Side-chain changes in a nanobody against a Flavobacterium DUF2805 protein

The target is a DUF2805 domain-containing protein from Flavobacterium.

Target sequence: MRKSKRPEISSAQTARVKKLALEERNPFEAIKKEFGFSEQEIIEIMKTLLKPDPFEVWRKKAVAAKPKPKAPKIDDFDEDLDGKYYIKNKF

Starting nanobody, numbered sequentially along the chain: DVQLVESGGGLVQPGGSLRLSCAASESNWASSNNAWYRQGPGEQRELVAVIAKNGGTLYADSVKGRFTISRDNAKNMVYLLMSNLRPEDTAVYYCNRLSSEPWGQGTQVTVSS

Co-folded model of the target and the binder:
């Protein structure tokens, strides 16, 4: 029997994407590395794969888990920039 | 802007099959992360199937096992084979890259006895 069988792996890839999304500390990077999806594409896919409430829980967790950018010394804070607000022009 | 033309829709009885096609004006479009969407009467557009750059496919639960997304990179075409159609599959079907605009006019699929 010479015919090789290459089963469609779509259900396995769906399960793999869900596993990475739900179990990895940094799901966007993990899925991007393995599948090449962008963050927006991952969000759209997960919105399809999850019901609305679990999706929102996942989205908030995934966004919060992204690596923090390097903390720049951008003016540190605008603590000295608050002038006084005028209460009224006449009073 | 990419021009997208969906085709292959029509009126079909429950249990029937249709094959939708997607053509794009931009060359090498079909090798991207591509998807089919649908919008039923009075409903929001929903993602139905995805074909990734690496060839992997993903499906909404409502169509898993009945629909097959595929592509032909040489012809720059993406396809959706729909089998065992049901009335709930009645919608306008659109193709696009994931998370992308603009949209084509879509192709109407109506499943009715």
């Amino acid at each position: 029997m010479r015919k090789s069988k290459r089963p469609e792996i779509s259900s396995a890839q769906t399960a793999r994407v869900k596993k990475l999304a739900l179990e990895e500390r940094n799901p966007f990077e993990a899925i991007k590395k393995e599948f090449g999806f962008s963050e927006q594409e991952i969000i759209e896919i997960m919105k399809t794969l999850l019901k609305p409430d679990p999706f929102e829980v996942w989205r908030k967790k995934a966004v919060a888990a992204k690596p923090k950018p390097k903390a720049p010394k951008i003016d540190d804070f605008d603590e000295d920039l608050d002038g006084k607000y005028y209460i009224k022009n006449k009073f | 802007d990419v021009q997208l033309v969906e085709s292959g829709g029509g009126l079909v009885q429950p249990g029937g099959s249709l094959r939708l096609s997607c053509a794009a004006s931009e060359s090498n479009w079909a090798s991207s992360n591509n998807a089919w969407y649908r919008q039923g009467p009075g409903e929001q557009r929903e993602l139905v199937a995805v074909i990734a750059k690496n060839g992997g496919t993903l499906y909404a639960d409502s169509v898993k096992g009945r629909f097959t997304i595929s592509r032909d990179n040489a012809k720059n075409m993406v396809y959706l084979l729909m089998s065992n159609l049901r009335p709930e599959d009645t919608a306008v079907y659109y193709c696009n890259r994931l998370s992308s605009e603009p949209w084509g006019q879509g192709t109407q699929v109506t499943v009715s006895s």

Every structure and binding effect described here is computed, not measured.

What does L98→P do in the nanobody's CDR3? The leucine rests against target F37, E41 and I45. Predicted affinity falls sharply, and the design has no reliable placement on the target. Proline shortens the side chain's reach and constrains the backbone, either of which could disturb this contact.

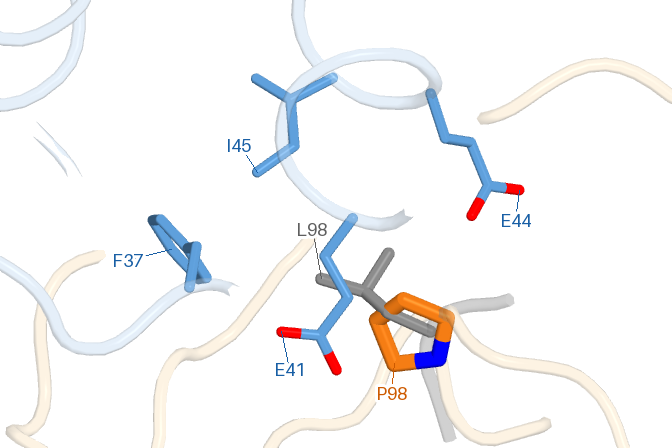
L98→P overlaid on the earlier pose near target F37, E41, E44 and I45, with the old side chain gray, the new one orange and target residues blue. Dashes in these pictures mark polar contacts in a single prediction; the text counts only contacts that most of the models share.

How does V50→E fare in CDR2? The valine touches the ring of target F37. The predicted effect is strongly negative, leaving the binding arrangement uncertain. Burying a carboxylate beside a phenyl ring probably costs it water without supplying a polar partner.

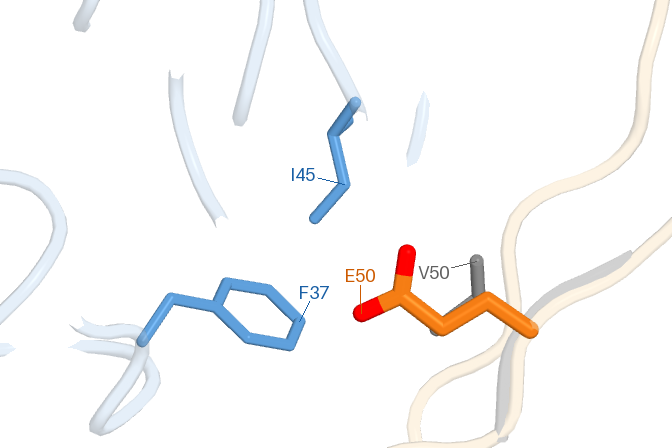
V50→E superimposed on the earlier pose, with target F37 and I45.

What about V50→Y, which offers target F37 an aromatic neighbor in place of valine? This substitution is expected to hurt badly, and no dependable complex emerges. Aromatic rings can pair well, but the space here may only fit something compact.

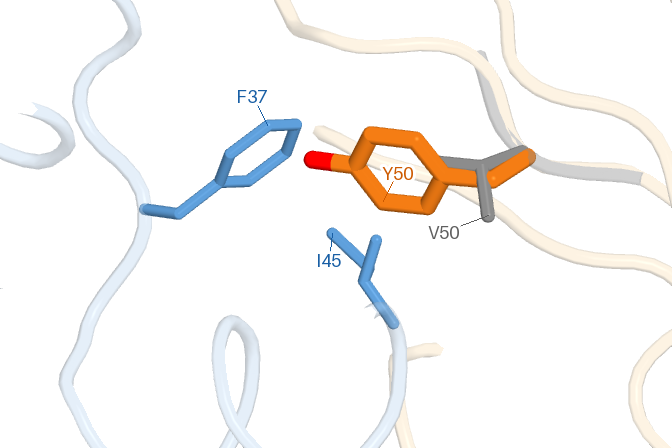
V50→Y set into the earlier pose beside target F37 and I45.

What follows from S99→K in CDR3? The serine lies against target Q40, hydrogen bonds to its backbone, and also bonds to target E44 through both side chain and backbone. The modelled interaction gets much weaker and its geometry becomes unclear. Lysine complements the charge of E44, but likely cannot reproduce the close bonding of a short hydroxyl.

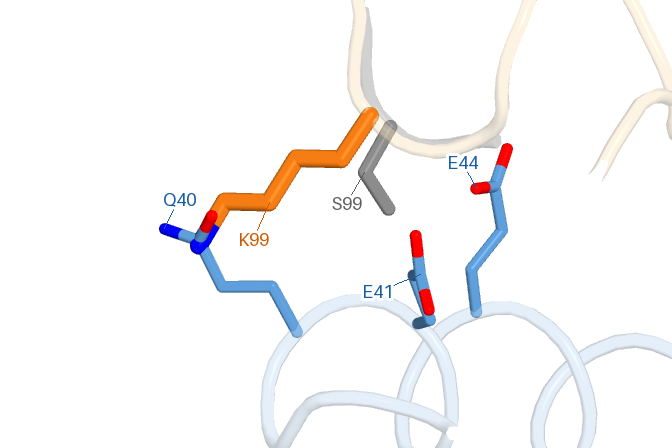
S99→K overlaid on the earlier pose, with target Q40, E41 and E44.

How does N54→I affect CDR2? The asparagine only grazes target E34 and F35. This design comes out ahead in the prediction and becomes the current lead. Isoleucine settles against target F35, plausibly because a hydrocarbon side chain covers the ring better than a polar amide does.

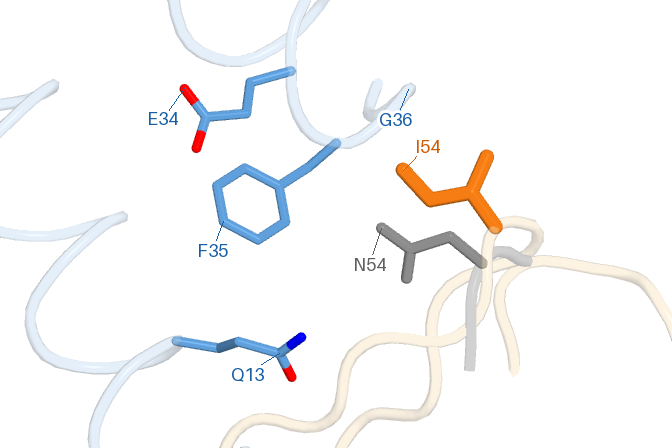
N54→I with target Q13, E34, F35 and G36.

With I54 in place, what does N33→H do in CDR1? The asparagine contacts target F37 and E41 and hydrogen bonds to the latter. Predicted affinity drops far below that of the current lead, with no trustworthy bound arrangement. Histidine can also donate a hydrogen bond, but its larger ring may not fit at the required angle.

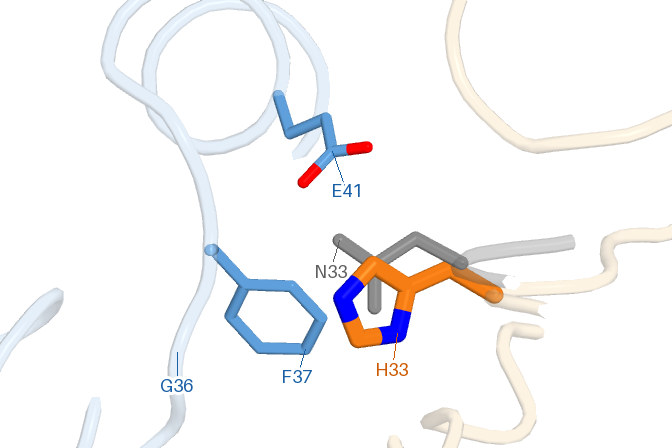
N33→H beside target G36, F37 and E41.

How does L98→T compare with the leucine that meets target F37, E41 and I45? The predicted effect is heavily negative, and the nanobody's position is unresolved. Threonine lacks proline's backbone restriction, so the two results together suggest that leucine's nonpolar bulk matters.

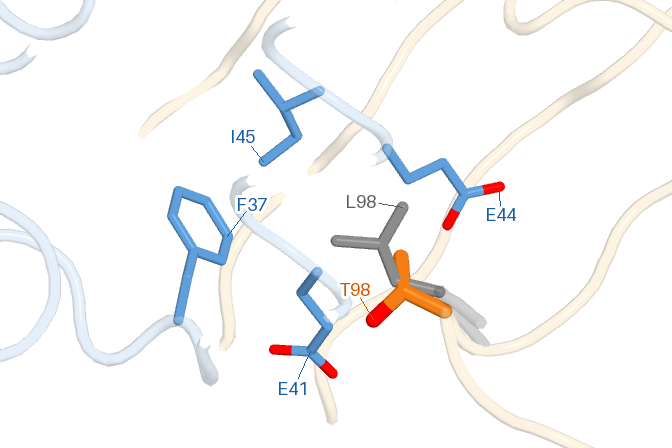
L98→T superimposed on the earlier pose near target F37, E41, E44 and I45.

What happens when L98→H and S99→Q come together? The leucine covers target F37, E41 and I45, while the serine hydrogen bonds to target Q40 and E44. The pair comes out far behind in the prediction, without a convincing complex. Added polarity at 98 or added length at 99 could be responsible, and this design cannot separate them.

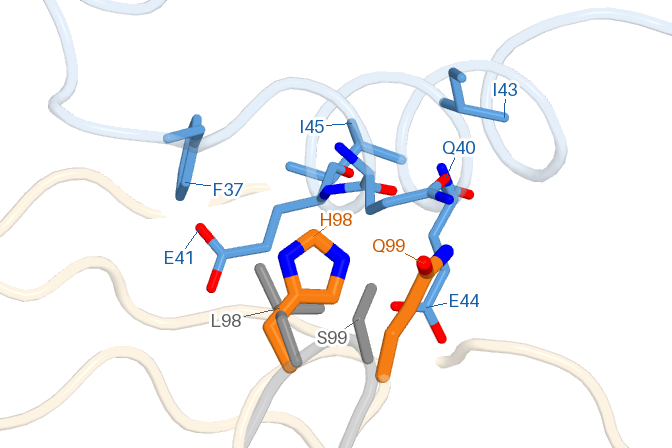
L98→H and S99→Q overlaid on the earlier pose, with target F37, Q40, E41, E44 and I45.

What is the effect of L58→R in CDR2? In the current lead, this leucine touches target Q13, T14, V17, F37 and I45. The substitution is expected to hurt severely, and the binding mode is left in doubt. A long, charged side chain is probably ill suited to this largely nonpolar patch.

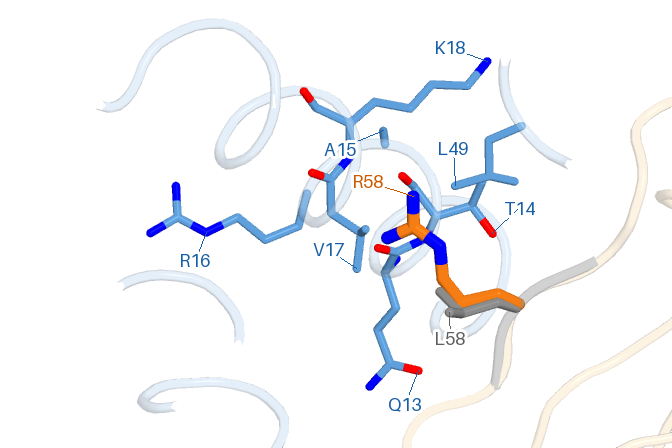
L58→R set into the earlier pose near target Q13, T14, V17 and L49.

How does A52→L play out? This CDR2 alanine sits against target F37. The modelled interaction becomes far weaker, with no well-defined position for the nanobody. Both residues are nonpolar, so crowding by the larger leucine is the likeliest explanation.

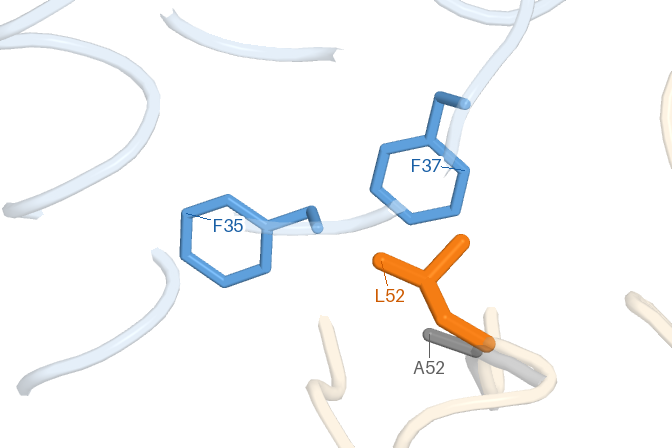
A52→L overlaid on the earlier pose beside target F35 and F37.

What do S31→R and L58→I do as a pair? The CDR1 serine has no lasting contact with the target, while the leucine touches target Q13, T14, V17, F37 and I45. Predicted affinity rises greatly, and both substitutions pass into the current lead.

R31 also makes no lasting contact. I58 keeps target T14, V17 and F37, gives up Q13 and I45 in this model, and reaches L49. Branching nearer the backbone may suit this patch, and arginine's charge might act from a distance, but neither substitution is tested alone, so neither can take the credit.

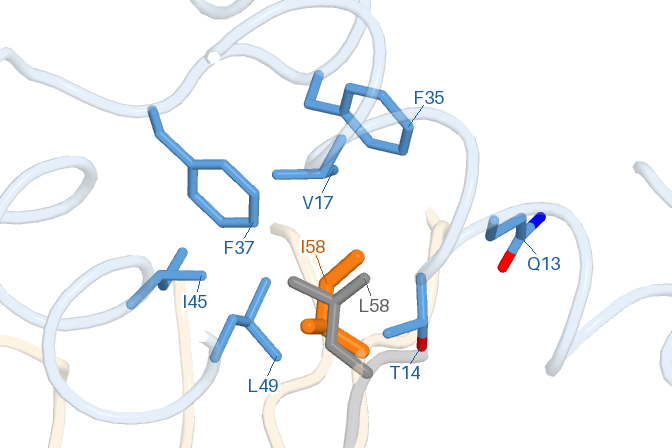
L58→I with target Q13, T14, V17, F37, I45 and L49.

Where do I58→T and S99→R take the design? The isoleucine meets target T14, V17, F37 and L49, and the serine touches target Q40 and hydrogen bonds to E44. The predicted effect is very negative, and no credible placement results. Threonine keeps the branching but loses nonpolar surface, while arginine may be too long, as lysine seems to be. Either or both could account for the loss.

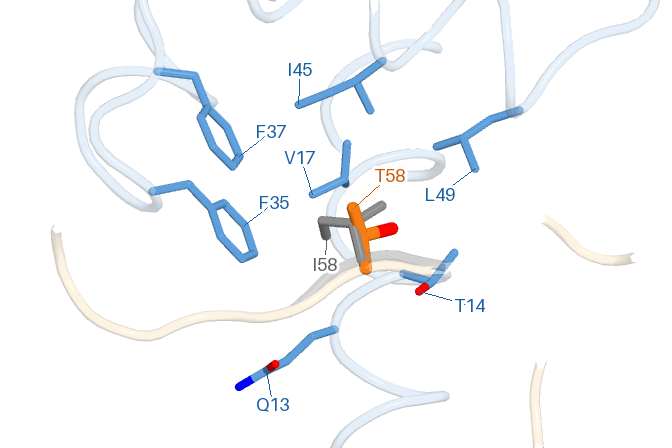
I58→T superimposed on the earlier pose, with target T14, V17, F37 and L49.

What difference does G56→A make in CDR2? The glycine just brushes target Q13. The modelled interaction gets stronger, and this design takes over as the current lead. Alanine contacts target Q13 and F35, so its methyl group likely fills a small gap, and it may also steady the loop.

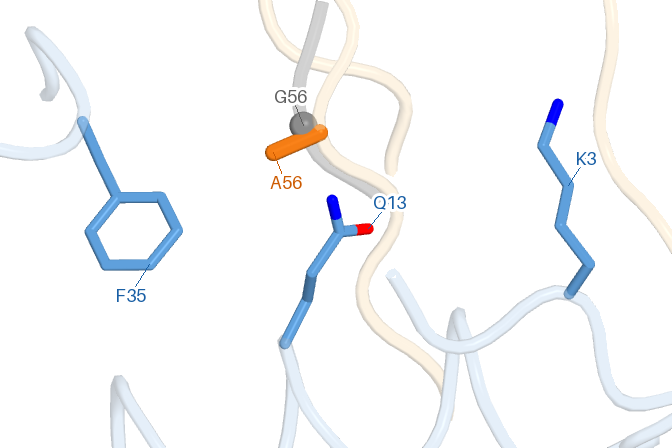
G56→A with target K3, Q13 and F35.

How do V50→M and T57→V fare together in CDR2? The valine touches target F37, and the threonine hydrogen bonds to target Q13 through both backbone and side chain. Predicted affinity falls steeply, and the complex is poorly defined. Methionine may crowd position 50, and valine at 57 lacks the hydroxyl that bonds to Q13, but their separate effects are unknown.

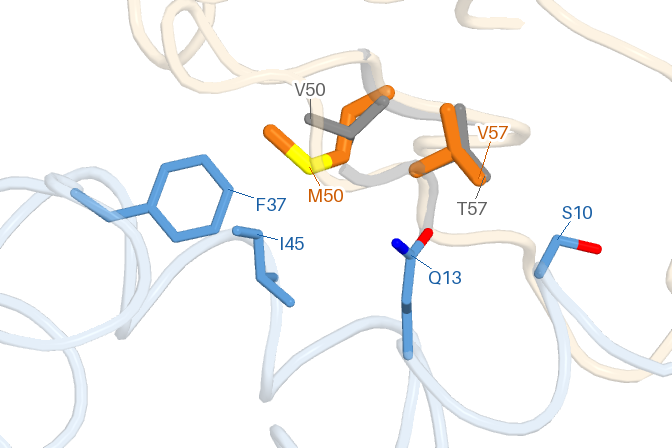
V50→M and T57→V overlaid on the earlier pose near target S10, Q13, F37 and I45.

What does L98→K bring to the site where leucine contacts target F37, E41 and I45? It comes out far behind in the prediction, with the nanobody's placement uncertain. Despite nearby glutamates, lysine seems no better than proline or threonine at replacing leucine's nonpolar fit.

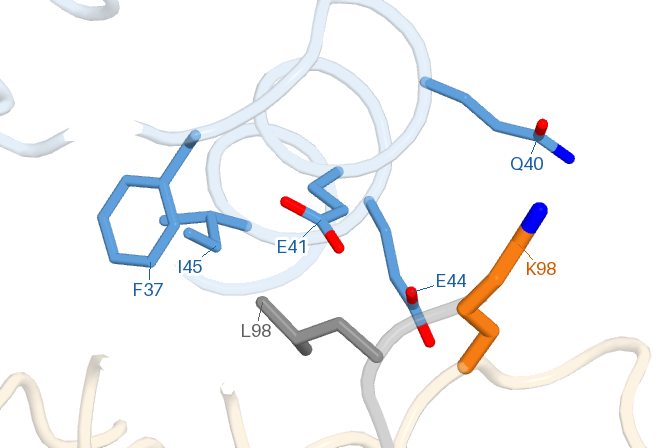
L98→K set into the earlier pose, with target F37, Q40, E41, E44 and I45.

How does I54→L compare with the isoleucine lying against target F35? Predicted affinity is essentially unchanged, so the current lead keeps I54. Leucine also contacts F35, suggesting that nonpolar character matters more here than exact shape. Elsewhere, nanobody N33 gains a hydrogen bond to the backbone of target G36, and nanobody S99 no longer rests against target Q40.

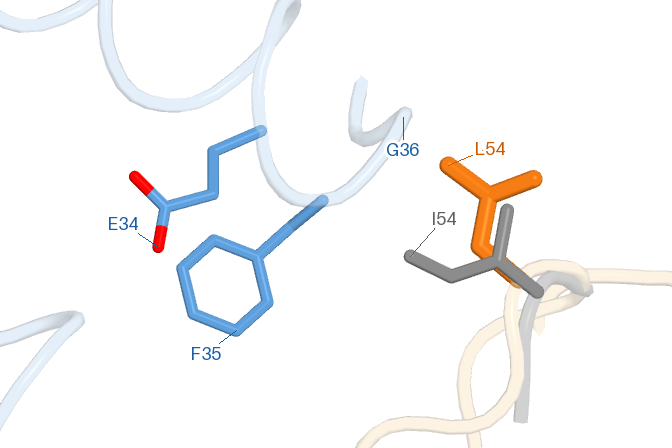
I54→L beside target E34, F35 and G36.

The best design overall carries S31→R, N54→I, G56→A and L58→I. It comes out far ahead of the start in the prediction, and its interface is modelled with confidence.

Final nanobody sequence: DVQLVESGGGLVQPGGSLRLSCAASESNWARSNNAWYRQGPGEQRELVAVIAKIGATIYADSVKGRFTISRDNAKNMVYLLMSNLRPEDTAVYYCNRLSSEPWGQGTQVTVSS

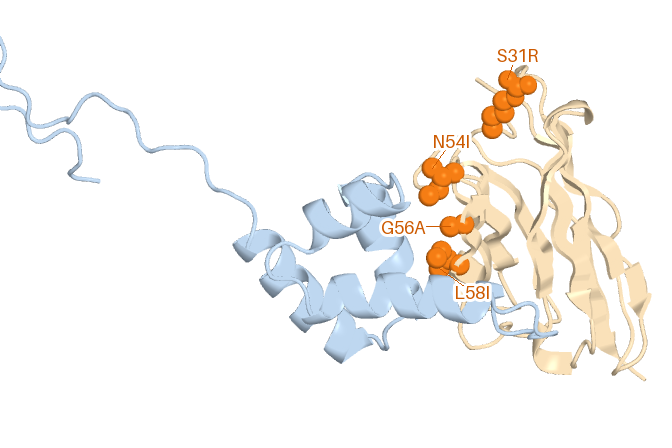
The whole final complex, with the target pale blue, the nanobody pale orange and the side chains that differ from the start as orange spheres.

Against this target, the predictions favor closely fitted nonpolar side chains around F37: valine at nanobody position 50, alanine at 52 and leucine at 98, which also reaches target E41 and I45. Target F35 offers room for added contact, from isoleucine or leucine at 54 and alanine at 56. Position 58 appears to want a branched hydrocarbon, and the final model has isoleucine there against target Q13, T14, V17 and L49. R31 accompanies it with no established role.

The predictions also favor keeping short hydrogen-bonding residues: nanobody N33 for target E41, S99 for target E44, and T57 for target Q13, although T57 is never changed alone. Nanobody Y37 bonds to target E44, L47 meets target E44, I45 and T48, and Y59 meets target S10 and T14, but none of these is varied.

The modelled results argue against extra bulk at nanobody positions 33, 50 and 52, charge at 50, 58 and 98, proline or polar residues at 98, and long side chains at 99. Even beside the target's glutamates, a positive charge is predicted to be a poor trade for a side chain that already fits.